# Designing a nanobody against 7,8-dihydroneopterin aldolase

The target is a bacterial 7,8-dihydroneopterin aldolase: MSFDINISGIEAFGKHGIYQSEKNNEQKFLIDIFITIEKLREDNIDNTINYENLVDDSIALVQNESFDLIETLSQKIGKYIIEKYSNLEAFNLKYVKITIHKPETSLSNRTENISVTYHEQLK

The starting nanobody, numbered sequentially along its chain, is: EVQLQASGGGLVQPGGSLRLSCAASGITFSKYDMSWYRQAPGKQREVVATIFAAGNTYYQDSVEGRFTISRDMAKNTVYLQMNSLKPEDTAVYFCNADSPFGSGKNYWGQGTQVTVSS

The predicted pose of the binder on its target:
């Protein structure tokens, strides 16, 4: 039995970008997490993923790291989720998609938003 | 009752080494992610290294290649070997156990101070 889990609009503050002001000052990022799991066991809270951890881990990675590219940030979040959840017996992680929005970009007077998506299909 | 007791902190010169230990009771390591976090004065607590329930590891970029997380299942103890220490590694280090499952069980130990200074 497969389930799609969506967590949208996670707010996090971090220092990502190529400009010195972005490396020195926090800006707001929005994170969307989409994952697909296949449950292997009966109905029990310990047979599914911890949704609070998905939120908290993504915020921590935005806050604790500093990258030039939000592509790198999205990949780091996705890879972390894959490493954390892909080797558990209670469920199979099948798909991960991470979107990072940068609403406070220097292009904001010419665009509404810039976002990057990392995704990976798992076996 | 779950208890996490961290130890092994101290004062060390730049380039030195320390080994932190976290003795755990009341948990089964195969069901928890075990992490070391650190918090420097005026900064938010950040993850340094994790050994996941399945046994694979994660390291923050700033410590990768210098720090090694490991666990001893027989002693129910998690270690952080810290080599090539730098002044920016100065912080209180905390041991954490976190369930990756929906019950959300999460436990913290007391901090141990690491100071890297000449």
């Amino acid at each position: 039995m497969s389930f799609d889990i969506n967590i949208s609009g996670i707010e996090a503050f971090g220092k990502h970008g190529i400009y010195q002001s972005e490396k020195n000052n926090e800006q707001k990022f929005l994170i969307d997490i989409f994952i697909t799991i296949e449950k292997l066991r009966e109905d029990n809270i310990d047979n599914t993923i911890n949704y609070e951890n998905l939120v908290d881990d993504s915020i921590a990675l935005v806050q604790n790291e500093s990258f030039d590219l939000i592509e790198t940030l999205s990949q780091k979040i996705g890879k972390y989720i894959i490493e954390k959840y892909s080797n558990l017996e209670a469920f199979n992680l099948k798909y991960v998609k991470i979107t990072i929005h940068k609403p406070e970009t220097s292009l904001s007077n010419r665009t509404e938003n810039i976002s990057v998506t990392y995704h990976e299909q798992l076996k | 009752e779950v208890q996490l007791q961290a130890s092994g902190g101290g004062l060390v010169q730049p380039g030195g080494s320390l080994r932190l230990s976290c003795a755990a009771s009341g948990i089964t390591f195969s069901k928890y992610d075990m992490s070391w976090y650190r918090q420097a004065p005026g900064k938010q607590r950040e993850v340094v290294a994790t050994i996941f329930a399945a046994g694979n590891t994660y390291y923050q970029d700033s410590v990768e290649g210098r720090f090694t997380i490991s666990r001893d299942m027989a002693k129910n103890t998690v270690y952080l070997q810290m080599n090539s220490l730098k002044p920016e590694d100065t912080a209180v280090y905390f041991c954490n156990a976190d369930s990756p499952f929906g019950s959300g069980k999460n436990y913290w130990g007391q901090g141990t101070q690491v100071t890297v200074s000449s």

Every structure and binding effect described here comes from computed models of the complex, and none has been measured.

## S99T

The backbone of binder Ser99, in CDR3, hydrogen-bonds to target Asn50 and Asn53. What is the expected binding outcome of S99T?

Binding probably diminishes relative to the parent, the best design so far. The mutant has no reliably modelled position on the target. Threonine keeps the hydroxyl but branches near the backbone, which may distort the loop.

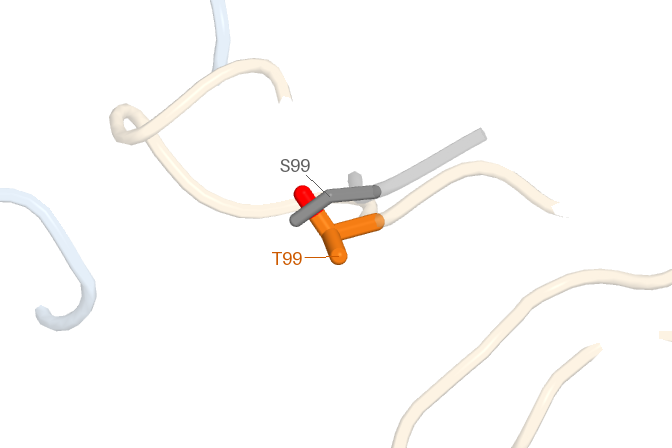
S99T is shown with no target residue near enough to draw; close-ups colour the old side chain gray, the new one orange and target residues blue. The close-ups each come from a single predicted structure, whose polar contacts are dashed; the discussion ignores those that don't recur across predictions.

## S99V

Valine replaces the same serine, whose backbone meets target Asn50 and Asn53. Is the binder improved by S99V?

It appears not; predicted binding worsens, again without a dependable complex. Valine and threonine share a branched shape, so branching is a likelier problem than loss of the hydroxyl.

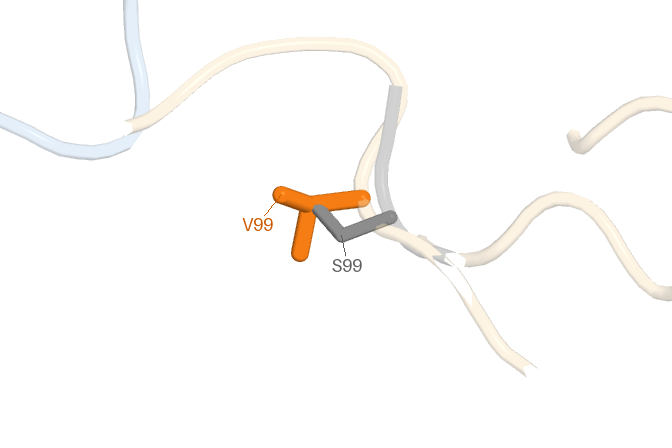
S99V is shown with no target residue within drawing range.

## D98R

Binder Asp98, in CDR3, hydrogen-bonds to target Asn53 and forms a salt bridge with target Lys84. How does D98R change binding?

It boosts predicted binding, and the mutant becomes the parent. Arg98 keeps the bond to Asn53, lies against that residue and target Asp56, and pairs with the Asp56 charge. Binder Gly102 also replaces Ser99 in bonding to target Asn50. A longer side chain with a polar tip may suit this helical surface better.

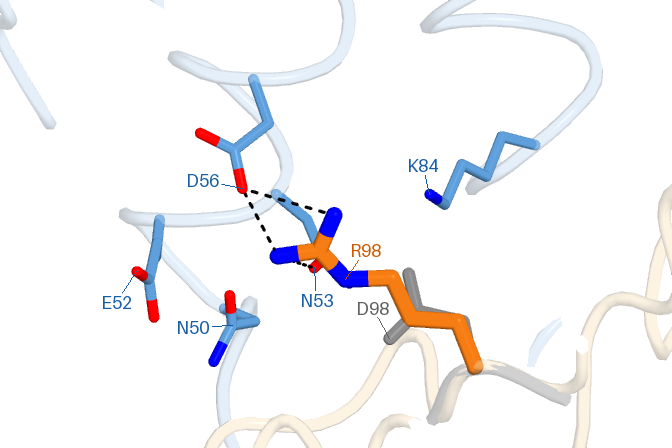
D98R is shown with target Asn50, Glu52, Asn53, Asp56 and Lys84.

## A53Y

Binder Ala53, in CDR2, only grazes target Leu88. How does A53Y alter recognition of the target?

Predicted recognition worsens. Tyr53 rests against Leu88 and hydrogen-bonds to target Glu89, but binder Pro100 and Gly102 lose their bonds to target Asn50, and Pro100 leaves target Tyr85. The large ring may win its contacts by displacing CDR3.

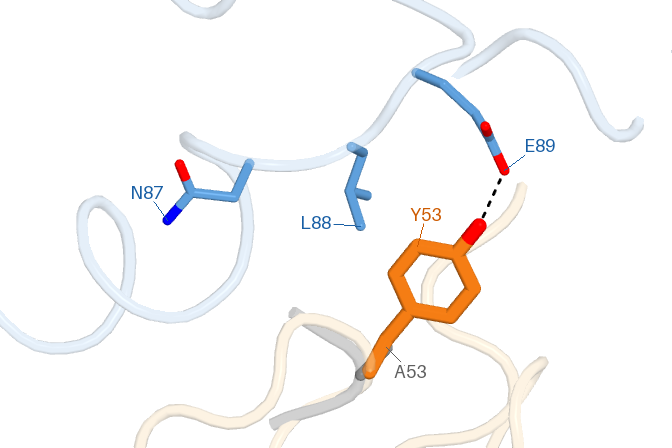
A53Y is shown with target Asn87, Leu88 and Glu89.

## F52Y

Binder Phe52, in CDR2, lies against Tyr80, Glu83 and Lys84 of a target helix. Does the F52Y mutant bind more or less avidly than the parent?

It is predicted to bind far less avidly, and no trustworthy arrangement emerges. Tyrosine adds only a hydroxyl, so this spot may lack room or a bonding partner for one.

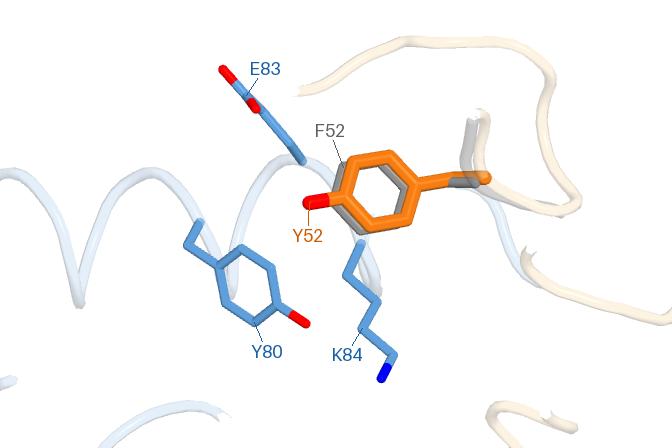
F52Y is shown with target Tyr80, Glu83 and Lys84.

## N56R

Binder Asn56, in CDR2, touches target Glu83 and hydrogen-bonds to its backbone. What should we expect from N56R?

Binding is probably unchanged, so the parent stays. Arg56 still touches Glu83 but trades the backbone bond for a salt bridge. The two interactions may be of similar worth.

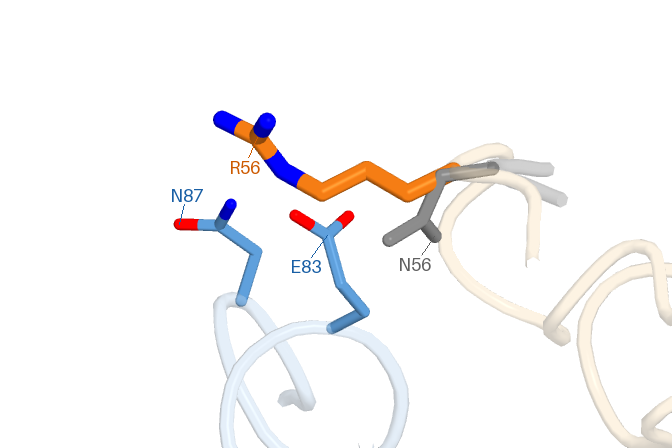
N56R is shown with target Glu83 and Asn87.

## S103T

Binder Ser103, in CDR3, hydrogen-bonds to target Asp46 through both backbone and side chain. Does S103T improve the binder?

It appears not; predicted binding hardly changes, and Ser103 is kept. Thr103 loses those bonds and merely brushes target Asn50. Binder Pro100 parts from target Tyr85 and Leu88, and binder Phe101 loses its bond to Asn50. The contacts do not explain why this costs so little.

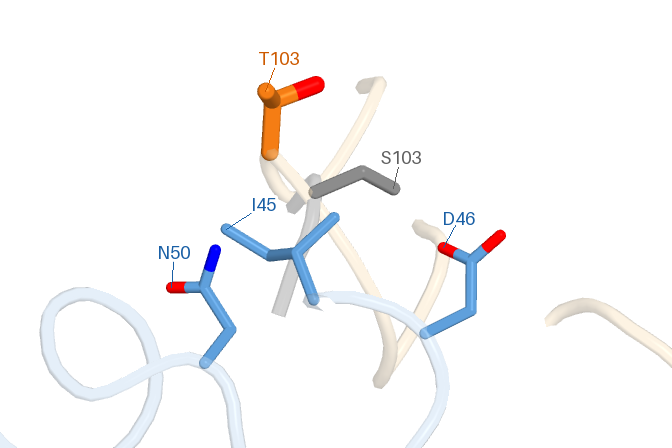
S103T is shown with target Ile45, Asp46 and Asn50.

## F52D

Aspartate replaces the binder's Phe52 ring, which covers target Tyr80, Glu83 and Lys84. What does F52D do to binding?

It severely erodes predicted binding, leaving the binder without a credible placement. Although Lys84 offers an opposite charge, aspartate removes the broad nonpolar surface and may be repelled by Glu83.

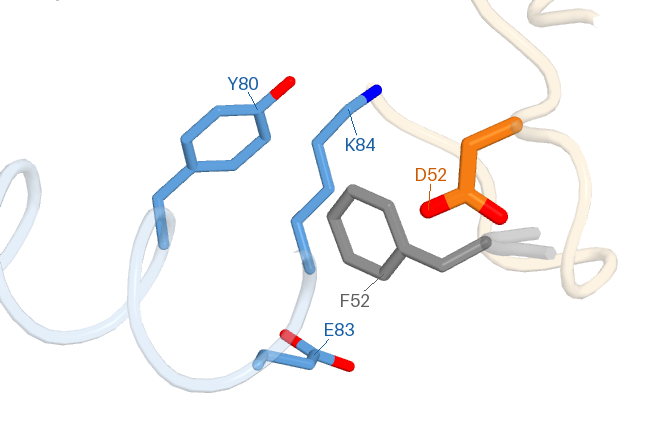
F52D is shown with target Tyr80, Glu83 and Lys84.

## R98E

Binder Arg98 lies along target Asn53 and Asp56, with a hydrogen bond to the first and a salt bridge to the second. How does R98E affect recognition?

Predicted recognition is about the same, and arginine stays. Glu98 makes only glancing contact with Asn53, and binder Gly102 loses its bond to target Asn50. Since reversing the charge is tolerated, arginine's advantage over aspartate may owe more to length than to its salt bridge.

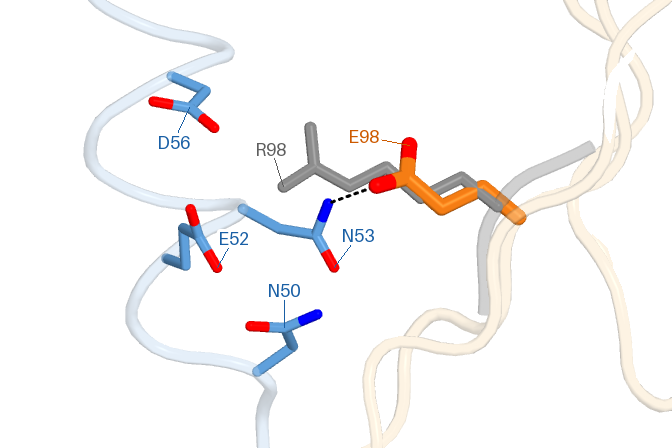
R98E is shown with target Asn50, Glu52, Asn53 and Asp56.

## R98L

Leucine now replaces binder Arg98 beside target Asn53 and Asp56. Is the R98L mutant a stronger or weaker binder than the parent?

It is predicted to be much weaker, with no convincing complex. Aspartate, glutamate and arginine can all interact with water and polar neighbours, whereas leucine may leave the target's polar groups covered and unpartnered.

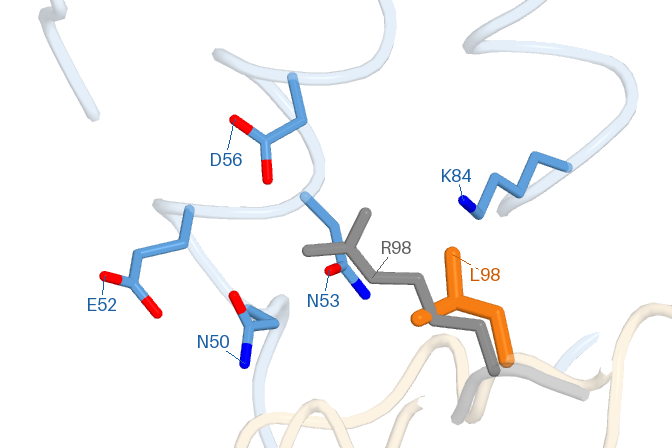
R98L is shown with target Asn50, Glu52, Asn53, Asp56 and Lys84.

## A54N

Binder Ala54, in CDR2, sits against target Asn87. What is the likely outcome of A54N?

Predicted binding improves greatly, and this mutant becomes the parent. Asn54 hydrogen-bonds to the backbone of target Glu83, Lys84 and Ser86, and to the Ser86 side chain. Here a helix gives way to a loop, and such helix ends expose backbone carbonyls that an amide can plausibly satisfy.

Binder Asn56 also gains a bond to Ser86, while binder Pro100 leaves target Tyr85. Binder Arg98 gives up its bond to target Asn53 and moves its salt bridge from target Asp56 to Asp57, nearing the like charge of Lys84.

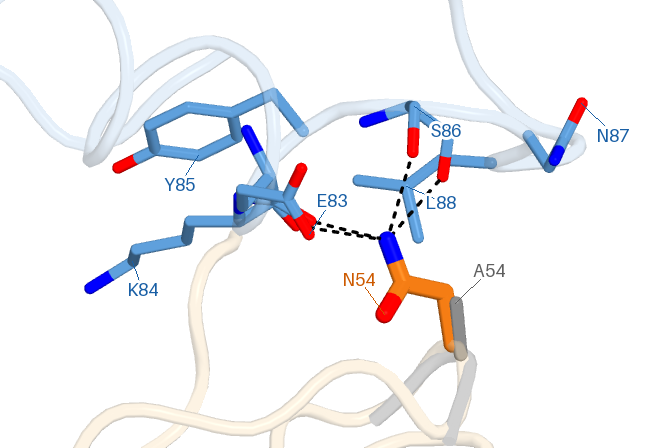
A54N is shown with target Glu83, Lys84, Tyr85, Ser86, Asn87 and Leu88.

## A53T

In this parent, binder Ala53 has no consistent contact with the target. Is the binder improved by A53T?

It appears so; predicted binding improves, and Thr53 is carried forward. It just reaches target Leu88, while binder Phe101 loses contact with Leu88 and binder Ser103 loses its backbone bond to target Asp46. These contacts do not account for the gain. Threonine may steady CDR2 without the bulk of tyrosine.

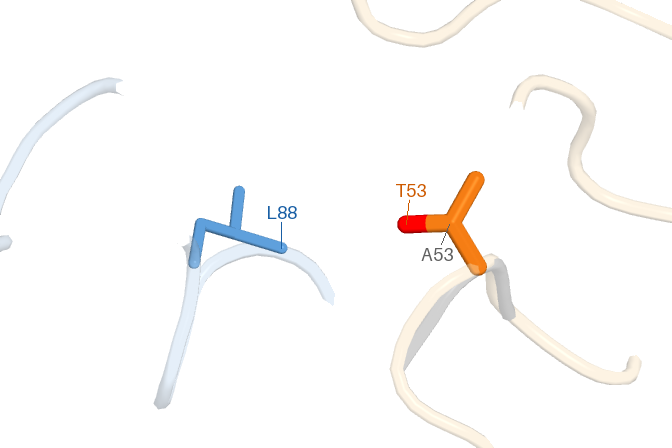
A53T is shown with target Leu88.

## Y58F

Binder Tyr58, in CDR2, nestles against target Leu61 and Tyr80 and hydrogen-bonds to target Glu65. How does Y58F change binding?

It leaves predicted binding essentially as is, so tyrosine remains. Phe58 keeps the ring contacts without the Glu65 bond, and the backbones of binder Ser99 and Pro100 gain bonds to target Asn53 and Tyr85, respectively. The hydroxyl seems dispensable.

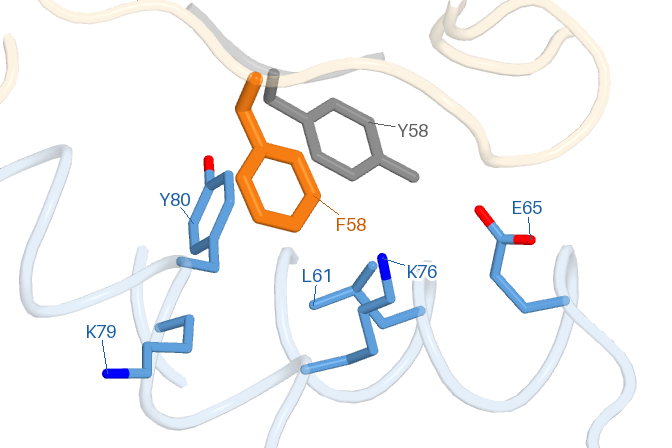
Y58F is shown with target Leu61, Glu65, Lys76, Lys79 and Tyr80.

## F101W

Binder Phe101, in CDR3, presses against target Asp46 and Phe91, and its backbone bonds to target Asn50. What happens to recognition with F101W?

Predicted recognition worsens. Trp101 keeps these contacts and adds target Leu88 and Ala90, while binder Ser99 gains a backbone bond to target Asn53. The contacts alone do not explain the decline, though the larger ring may fit with some strain.

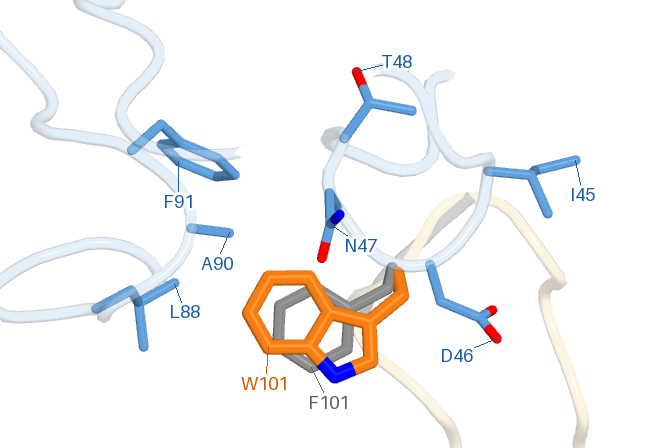
F101W is shown with target Ile45, Asp46, Asn47, Thr48, Leu88, Ala90 and Phe91.

## F52Y with Asn54 and Thr53 in place

Binder Phe52 still covers target Tyr80, Glu83 and Lys84, but its CDR2 neighbours have changed. Does the F52Y mutant bind more or less avidly than this parent?

It is predicted to bind less avidly, although a complex now forms in the model. Tyr52 retains Glu83 and Lys84 but loses Tyr80, as does binder Tyr58. Binder Asn54 and Asp61 lose bonds to target Lys84 and Glu65, respectively. New CDR3 contacts with target Tyr85 and Leu88 do not compensate, suggesting that the hydroxyl disturbs how CDR2 sits on the helix.

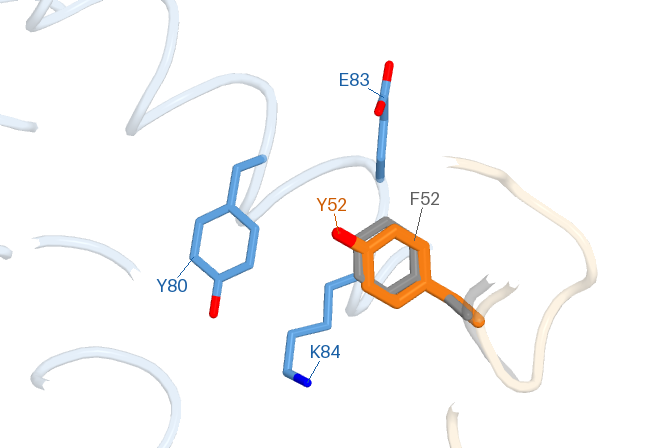
F52Y is shown in the updated parent with target Tyr80, Glu83 and Lys84.

## D33Q

Binder Asp33, in CDR1, forms a salt bridge with target Lys84. What outcome is expected for D33Q?

Predicted binding falls sharply. Gln33 still hydrogen-bonds to Lys84, but it is longer and neutral. The lysine probably needs a countercharge, especially with the binder's positive Arg98 nearby.

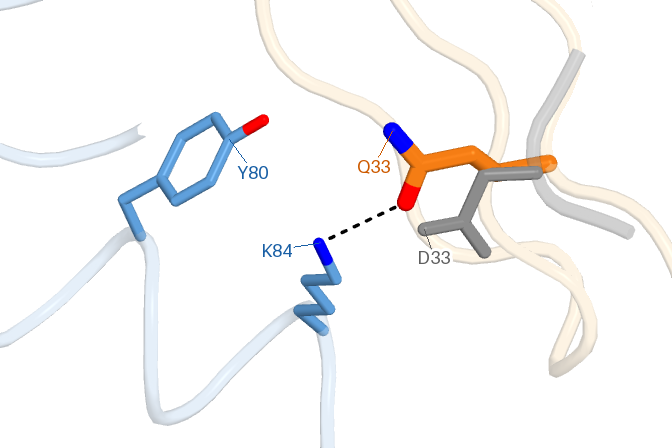
D33Q is shown with target Tyr80 and Lys84.

## N54L

Binder Asn54 hydrogen-bonds to the backbone of target Glu83, Lys84 and Ser86, and to the Ser86 side chain. Does N54L improve the binder?

It appears not; predicted binding is far worse, and the binder finds no reliable position. Leucine resembles asparagine in size but its side chain cannot hydrogen-bond. With alanine also inferior here, the amide's bonding, more than added bulk, is the likely benefit.

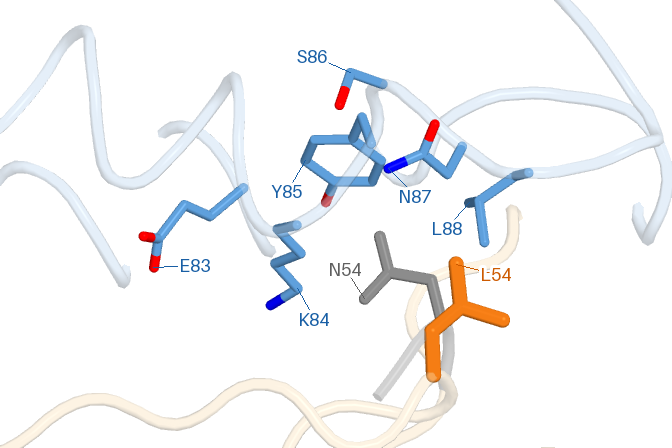
N54L is shown with target Glu83, Lys84, Tyr85, Ser86, Asn87 and Leu88.

## The resulting design

The best design carries D98R, A54N and A53T. Its interface is modelled with confidence, and it is predicted to bind far better than the starting nanobody.

Its sequence is: EVQLQASGGGLVQPGGSLRLSCAASGITFSKYDMSWYRQAPGKQREVVATIFTNGNTYYQDSVEGRFTISRDMAKNTVYLQMNSLKPEDTAVYFCNARSPFGSGKNYWGQGTQVTVSS

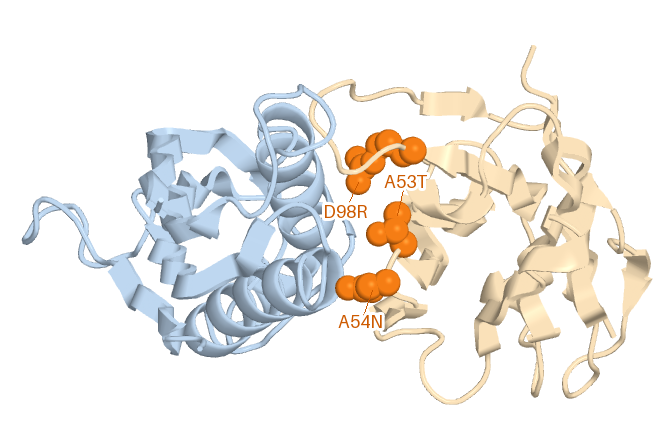
The whole final complex shows the target in pale blue and the binder in pale orange, with side chains that differ from the start as orange spheres.

## What this target wants from a binder

The predictions favor a close match to the target helix bearing Tyr80, Glu83 and Lys84. The binder supplies a negative charge at position 33 for Lys84, phenylalanine at 52 to cover the helix, and asparagine at 54 to bond with its end. Threonine is favored over alanine at binder position 53. Either phenylalanine or tyrosine serves at 58, against target Leu61 and Tyr80, and either asparagine or arginine at 56.

In CDR3, the models favor a long, polar side chain of either charge at 98, serine at 99 and phenylalanine at 101. The backbone of binder Pro100, Phe101 and Gly102 bonds to the target loop containing Ile45, Thr48 and Asn50, so preserving that shape looks worthwhile.

The predictions disfavor leucine at binder positions 54 and 98, glutamine at 33, aspartate at 52 and branched residues at 99. They also disfavor extra aromatic bulk at 52, 53 and 101, even where it adds contacts.